# An antibody Fv against a NifU family protein from Trebonia

The target, a NifU family protein or one domain of it: MQDIASMLAADGYNLAVEELGHRVALTVSPGPEACEDCLVPKDVFRGIAAHQLGIEGDLIDITYPADLPGYQGSTH

The starting Fv, numbered sequentially along each chain: VH: QVQLVQSGAEVKKPGASVKVSCKASGYTSTNLYMHWVRQAPGQGLEWMGEIRIRYGTTNYNEKFNTRVTMTRDTSTSTVYMELSSLRSEDTAVYYCVLQLGAFGGRDRIYWGQGTTVTVSS VL: DIQLTQSPSFLSASVGDRVTITCSASTSVLFFEWYQQKPGKAPKLLIYTASYLASGVPSRFSGSGSGTEFTLTISSLQPEDFATYYCHQSSLSSSTFGQGTKLEIK

Predicted starting complex, target first:
């Protein structure tokens, strides 16, 4: 997950990781310099994360910027 | 629409250097990577390295690390690849490849038209 | 360094055939793509993130696989599909192409 966090940071996003038993919650939040059109679609991100974590994608809960309170940007 | 325009064909002698340019336009992304990929006649594709356009930081394939230099000019939206100490095996088509954002597994990757570099005595 | 080995390196097939090309990585990869290249042209992206079809690519193309083993399938070969196909991987610090598979008309 460090590689993914580094790529998100390069695009101006923060990654929070929470382990909840066998499940993992990933939260992607925008920073001040977030590149809105740099963010991959959520299903693509799930596939990448599942591979890195070595778990099934349906065990991964993803929160994207559009899911957060007060988000003003658009999703892709 | 994203467009990449490369400089024209070059003919060089062994031992010389070549500098290929790639001008990029039509993007809005604030984090961009320009890759360089070459292809010798009848051969496969070979990744040479990348430059992060915002900061000018580079990552080179070890095979070329002592001979390749990638630079950018943000005022003209142009990236340069210079290959020194040319040999006949450096004869190839050189492509610039623009990646929008840090994630490589996306369909926002764009290829230039290619620049033919011929190295012959 | 991550090595990508395509199989086969050369394939002769007829229009209408189902064609399968495989790519094996020496270790697990982060991003994986398939490209098509015709003579004198830049490579064209077919598949990104192992299985997603790039814009404008016909639905007869599909990709599958994860980890170290990846497959490109053409379900019914068309005359315009005779080309060289490359697999590609990338990570934060590396990018590698497979050696290519030349697909010719039988």
């Amino acid at each position: 997950m460090q590689d993914i966090a580094s790529m998100l940071a390069a695009d101006g996003y923060n990654l929070a990781v929470e382990e909840l038993g066998h499940r993992v919650a990933l939260t992607v939040s925008p920073g001040p310099e977030a590149c809105e059109d740099c963010l991959v679609p959520k299903d693509v991100f799930r596939g990448i994360a599942a591979h890195q974590l070595g778990i099934e994608g349906d065990l991964i809960d993803i929160t994207y910027p559009a899911d957060l309170p007060g988000y003003q940007g658009s999703t892709h | 629409q994203v467009q990449l325009v490369q400089s024209g064909a070059e003919v060089k002698k062994p031992g010389a250097s070549v500098k290929v340019s790639c001008k990029a336009s039509g993007y809005t992304s604030t984090n961009l990577y320009m890759h360089w990929v070459r292809q010798a006649p009848g051969q496969g594709l070979e990744w040479m390295g990348e430059i992060r356009i915002r900061y000018g930081t580079t990552n080179y394939n070890e095979k070329f690390n002592t001979r390749v230099t990638m630079t950018r000019d943000t005022s003209t939206s142009t990236v340069y690849m210079e290959l020194s100490s040319l040999r006949s095996e450096d004869t190839a088509v050189y492509y610039c490849v623009l990646q929008l954002g840090a994630f490589g597994g996306r369909d926002r990757i764009y290829w230039g038209q290619g620049t033919t570099v011929t190295v012959s005595s | 360094d991550i090595q990508l080995t395509q199989s086969p390196s050369f394939l002769s097939a007829s229009v209408g055939d189902r064609v399968t090309i495989t790519c094996s990585a020496s270790t697990s990869v982060l991003f994986f793509e398939w490209y098509q290249q015709k003579p004198g042209k830049a490579p064209k992206l077919l598949i990104y993130t192992a299985s997603y079809l790039a814009s404008g690519v016909p639905s007869r193309f599909s990709g599958s696989g994860s980890g170290t083993e990846f497959t490109l399938t053409i379900s019914s070969l068309q005359p315009e599909d005779f080309a060289t196909y490359y697999c590609h991987q990338s990570s934060l610090s590396s990018s590698t192409f497979g050696q290519g598979t030349k697909l010719e008309i039988k």

Every structure and binding effect described here was computed rather than measured.

## The light-chain loops

With light Leu30Ile and Ser90Tyr, the complex was predicted to be more stable. In CDR-L1, Leu30 had rested on target Met7, whereas Ile30 lay against target Asp3. Position 90, in CDR-L3, made no lasting contact as either residue, so these contacts did little to explain the gain. This mutant became the template.

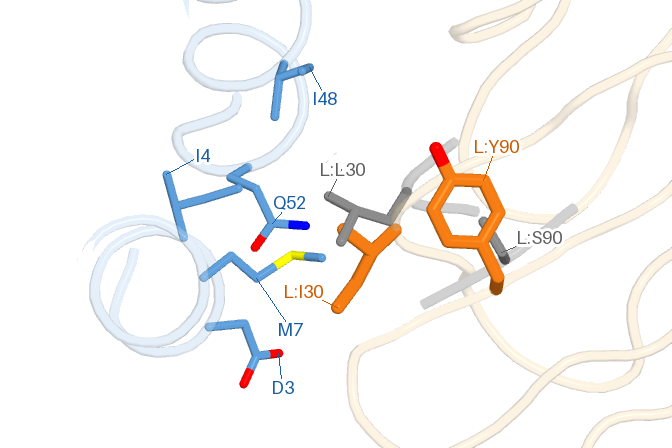
Light Leu30Ile and Ser90Tyr near target Asp3 and Met7, with old side chains gray, new ones orange and target residues blue. The close-ups each come from a single predicted structure, whose polar contacts are dashed; the discussion ignores those that don't recur across predictions.

The prediction for light Ile30Glu and Thr49Glu was improved binding. In CDR-L2, Thr49 had packed on target Ile48; the longer Glu49 also reached target His51 and hydrogen-bonded to Gln52. Glu30 bonded to the same glutamine through its backbone, though it brought a like charge close to target Asp3. The new polar contacts may have outweighed that repulsion, and both replacements joined the template.

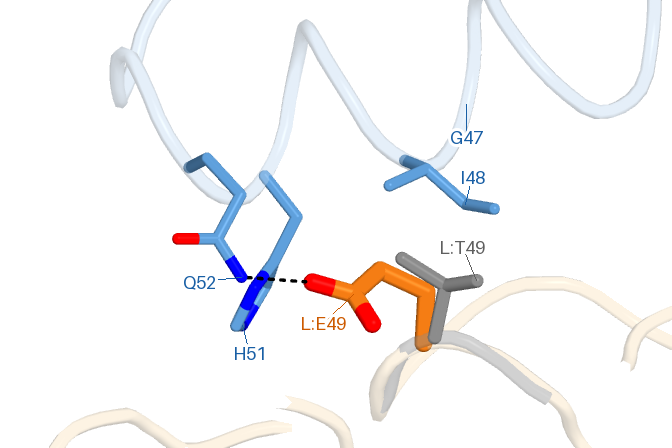
Light Thr49Glu beside target Ile48, His51 and Gln52, with the old binder laid onto the new pose.

Modeling suggested that heavy Gly105Glu with light Glu49Thr cost much of the affinity. Thr49 held target Ile48 but no longer reached His51 or Gln52. In CDR-H3, Gly105 had grazed target Val44, and Glu105 only brushed Val40 and Pro41, giving its charge no partner. The template stood.

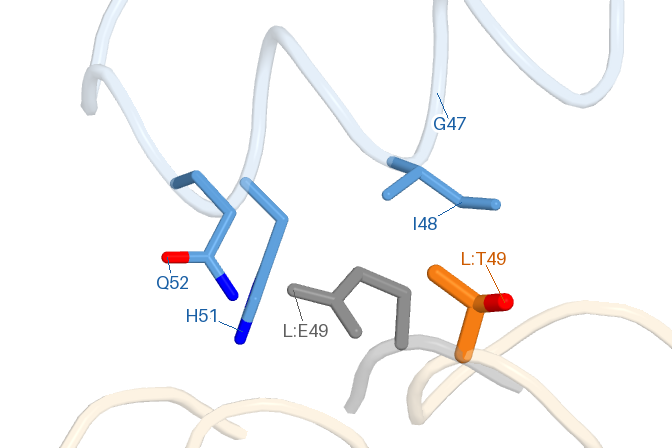
Light Glu49Thr beside target Ile48, His51 and Gln52.

Given light Glu49Thr and Tyr90Ser, the complex was expected to be less stable. Thr49 gave up target Ile48, His51 and Gln52 for a glancing contact with Val44. Tyr90 packed on target Met7 in the current template, and Ser90 lost that contact. Both shorter side chains apparently lacked reach, and neither was kept.

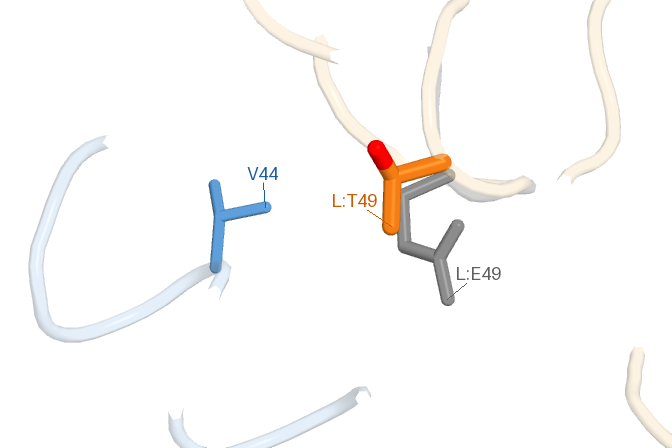
Light Glu49Thr and target Val44, with the old binder laid onto the new pose.

## CDR-H3 and the surrounding loops

For heavy Arg108Leu with light Glu49Thr, the computed verdict was much poorer binding. Arg108 had hydrogen-bonded to the backbone of target Cys38 while lying across Val40 and Pro41. Leucine, with no side-chain donor, kept only Val40. Thr49 sat on target Gly47 and Ile48, again without the bond to Gln52. The pair was dropped.

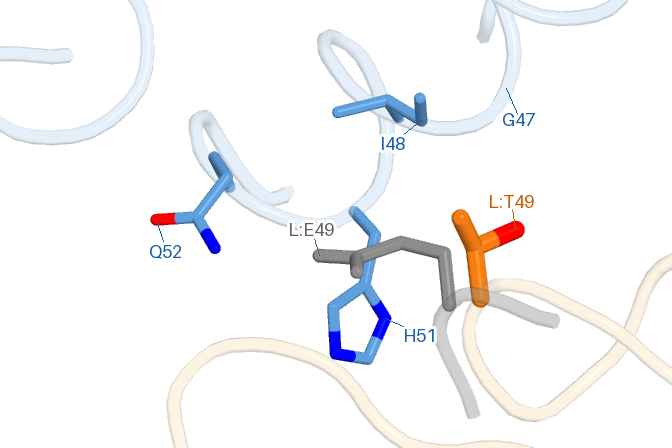
Light Glu49Thr with target Gly47, Ile48, His51 and Gln52.

Upon heavy Ser29Tyr and Phe103Leu, the binder gained affinity in the model. Phe103 had covered target Ile4, Met7, Leu8, Val40 and Ile48, yet Leu103 packed only on Met7. In CDR-H1, Tyr29 lost serine's contact with target Asp37. Elsewhere, however, heavy Tyr33 gained a hydrogen bond and heavy Arg52 a salt bridge, both to target Asp11. Perhaps the smaller side chain at 103 let the heavy chain settle against that carboxylate. This became the template.

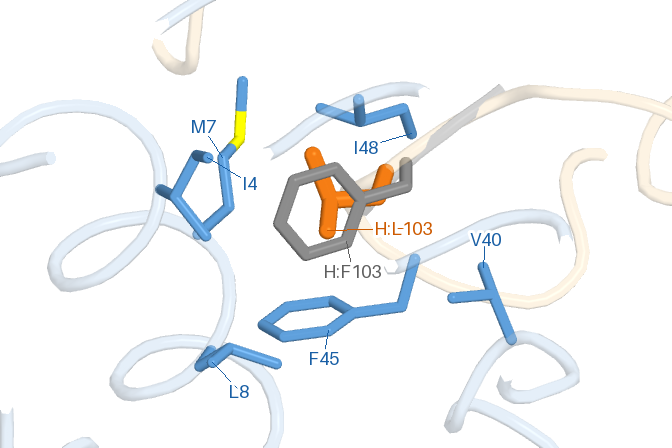
Heavy Phe103Leu among target Ile4, Met7, Leu8, Val40 and Ile48.

Once the binder acquired heavy Leu103Phe and Gly105Glu, the predicted complex was far less stable. The ring added target Leu8 and Ile48 to the Met7 contact, but heavy Tyr33 and Arg52 let go of target Asp11. Glu105 hardly touched target Val40 and Val44, adding little to glycine's faint contact. The template was unchanged.

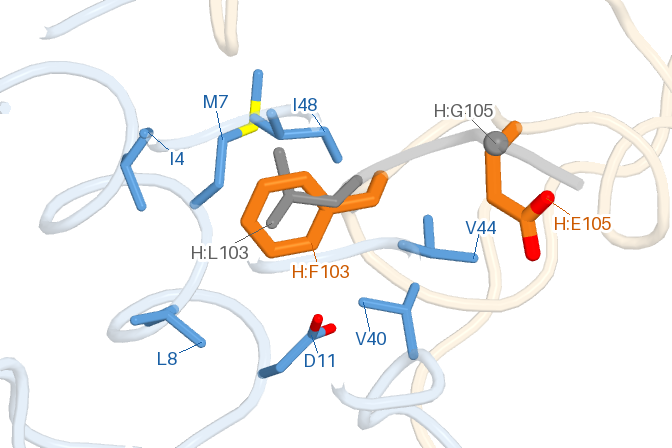
Heavy Leu103Phe and Gly105Glu near target Met7, Leu8, Val40, Val44 and Ile48.

Heavy Tyr29Ala with Gly105Glu came out as much poorer predicted binding and was discarded. No reliable pose emerged, so the new contacts could not be read. Since Tyr29 had no stable target contact to lose, suspicion fell on the glutamate, which might disturb the loop or repel the acidic target.

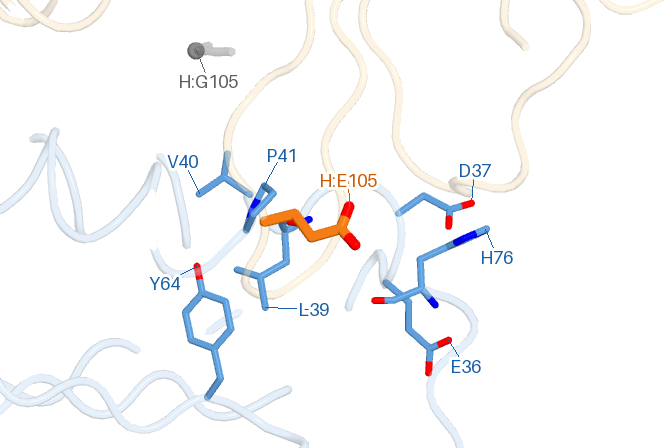
Heavy Gly105Glu near target Glu36, Asp37, Val40 and Pro41, with the mutant laid onto the template's pose.

Modeling indicated a large loss of affinity upon heavy Arg108Lys and light Glu49Thr. Lysine preserved the charge and the bond to the backbone of target Asp37, but lost Cys38, Val40 and Pro41, plausibly because an amine cannot match the broad guanidinium group. Thr49 forfeited glutamate's hydrogen bonds to target His51 and Gln52. Neither was adopted.

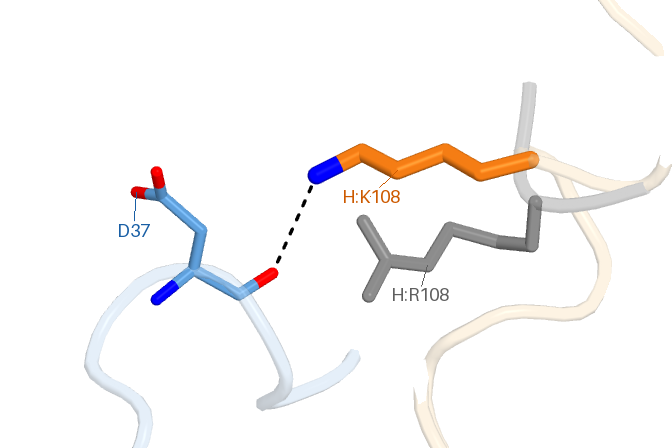
Heavy Arg108Lys at target Asp37, with the old binder laid onto the new pose.

With heavy Leu103Phe and light Glu30Ile, a less stable complex was predicted, and the template stayed. Ile30 removed the charge clash with target Asp3 but lost the backbone bond to Gln52. Phe103 spread from target Met7 onto Leu8, Val40 and Ile48, while heavy Tyr33 and Arg52 again released target Asp11. The extra packing seemed a poor trade for those bonds.

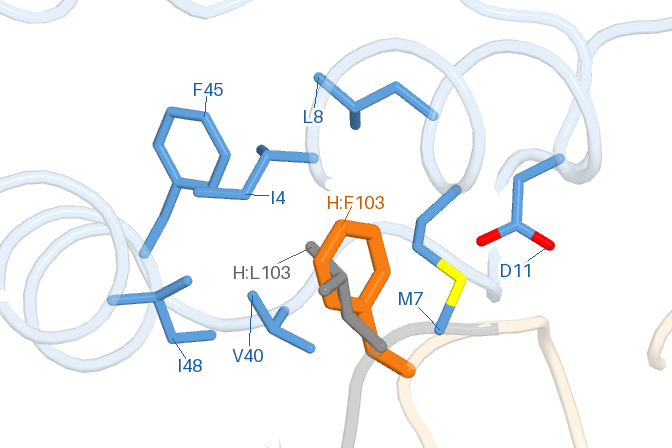
Heavy Leu103Phe among target Met7, Leu8, Asp11, Val40 and Ile48.

The bottom line on heavy Gly105Glu with light Glu30Ile was far poorer computed binding. The template's light contacts with target Asp3 and Gln52 could not be followed, as the pose was uncertain, and the mutant was set aside. Glu105 had now fared very badly with four different partners, which implicated it, though it was never tested alone.

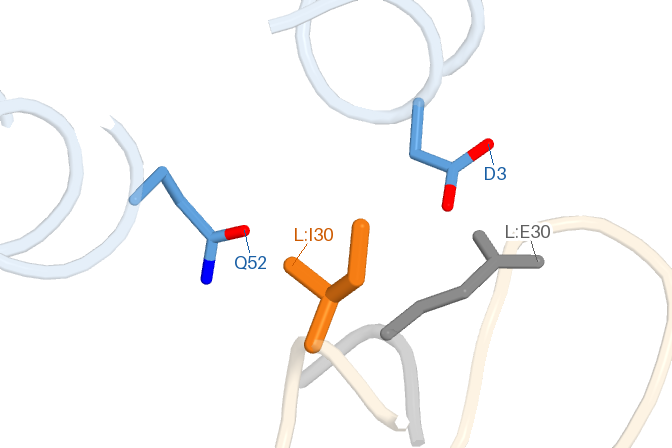
Light Glu30Ile with target Asp3 and Gln52.

In the model, heavy Leu100Pro and Arg108Lys sharply reduced affinity. Leu100 had skimmed target Asp37 and Cys38, and Arg108 had bonded to both backbones; neither new residue held any steady contact. Proline may have reshaped CDR-H3, compounding the loss of the arginine. Both were left behind.

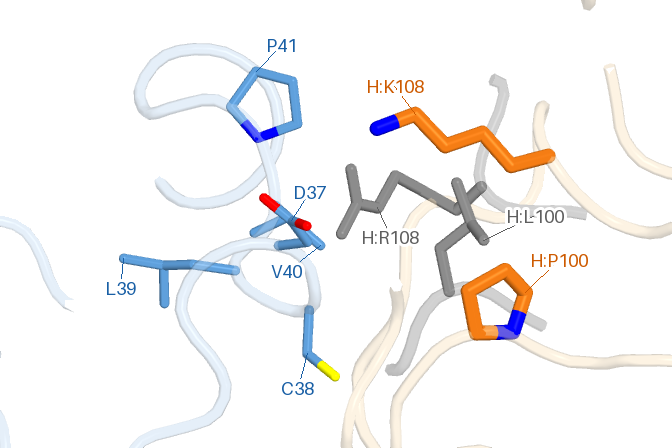
Heavy Leu100Pro and Arg108Lys beside target Asp37, Cys38, Val40 and Pro41.

## The loops facing the target's helices

Given heavy Arg106Tyr and light Phe31Gln, the complex was expected to be much less stable. Tyr106 packed on target Pro41 and Val44 but could not replace arginine's salt bridge to Asp43. Phe31 had spanned target Asp3, Ile4, Met7 and Ile48, whereas the polar Gln31 kept only Met7. Either loss could have mattered, and the template remained.

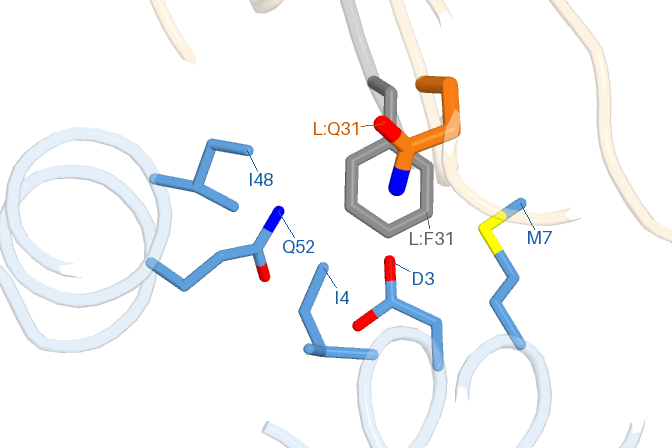
Light Phe31Gln among target Asp3, Ile4, Met7 and Ile48.

For heavy Arg52Tyr and Gly101Asn, the prediction was much poorer binding, with no trustworthy pose. In CDR-H2, Arg52 had bonded to the backbone of target Ala10 and paired with Asp11, a salt bridge that tyrosine cannot form. Gly101 had just grazed target Asp11 and Cys38, where asparagine may not fit. Neither was carried forward.

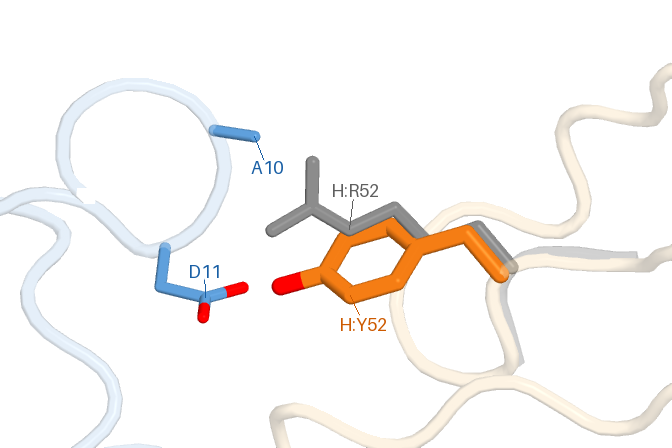
Heavy Arg52Tyr near target Ala10 and Asp11, with the mutant laid onto the template's pose.

Modeling suggested that the binder lost a great deal of affinity upon heavy Arg52Leu and light Tyr52Arg, and again the pose was unresolved. Leucine offered no charge for target Asp11. Light Tyr52 had packed on target Gly47 and bonded to its backbone, a flat spot that probably suits a ring. These replacements were also rejected.

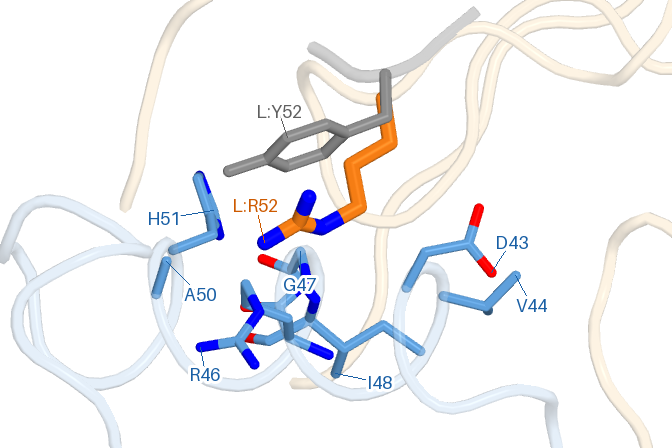
Light Tyr52Arg near target Gly47, with the mutant laid onto the template's pose.

## What the target wants

The best design was the sixth mutant, carrying heavy Ser29Tyr and Phe103Leu and light Leu30Glu, Thr49Glu and Ser90Tyr. It had a confidently modeled interface and was predicted to bind far better than the starting Fv.

Its sequence: VH: QVQLVQSGAEVKKPGASVKVSCKASGYTYTNLYMHWVRQAPGQGLEWMGEIRIRYGTTNYNEKFNTRVTMTRDTSTSTVYMELSSLRSEDTAVYYCVLQLGALGGRDRIYWGQGTTVTVSS VL: DIQLTQSPSFLSASVGDRVTITCSASTSVEFFEWYQQKPGKAPKLLIYEASYLASGVPSRFSGSGSGTEFTLTISSLQPEDFATYYCHQYSLSSSTFGQGTKLEIK

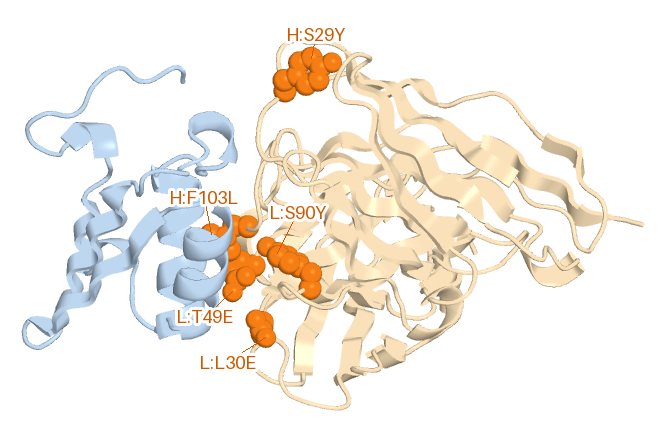
The final complex, with the target pale blue, the binder pale orange and the side chains that differ from the start as orange spheres.

Replacements always came in pairs, so individual preferences remained inferences. On the heavy chain, the predictions favored donors and positive charges facing the target's acidic residues: Tyr33 and Arg52 at Asp11, Arg106 at Asp43, and Arg108 along the backbone of Asp37 and Cys38. Around target Met7, they favored aromatic light Phe31 and Tyr90 beside a modest leucine at heavy 103. On the helix bearing target Gly47, His51 and Gln52, they favored light Tyr52 and a long hydrogen-bonding glutamate at light 49, while light Glu30 was tolerated despite target Asp3.

The predictions argued against glutamate in place of heavy Gly105, against shortening light Glu49, and against replacing heavy Arg52, Arg106 or Arg108, even with lysine in the last case. They also discouraged extra bulk at heavy 103 when it came at the expense of the bonds to target Asp11.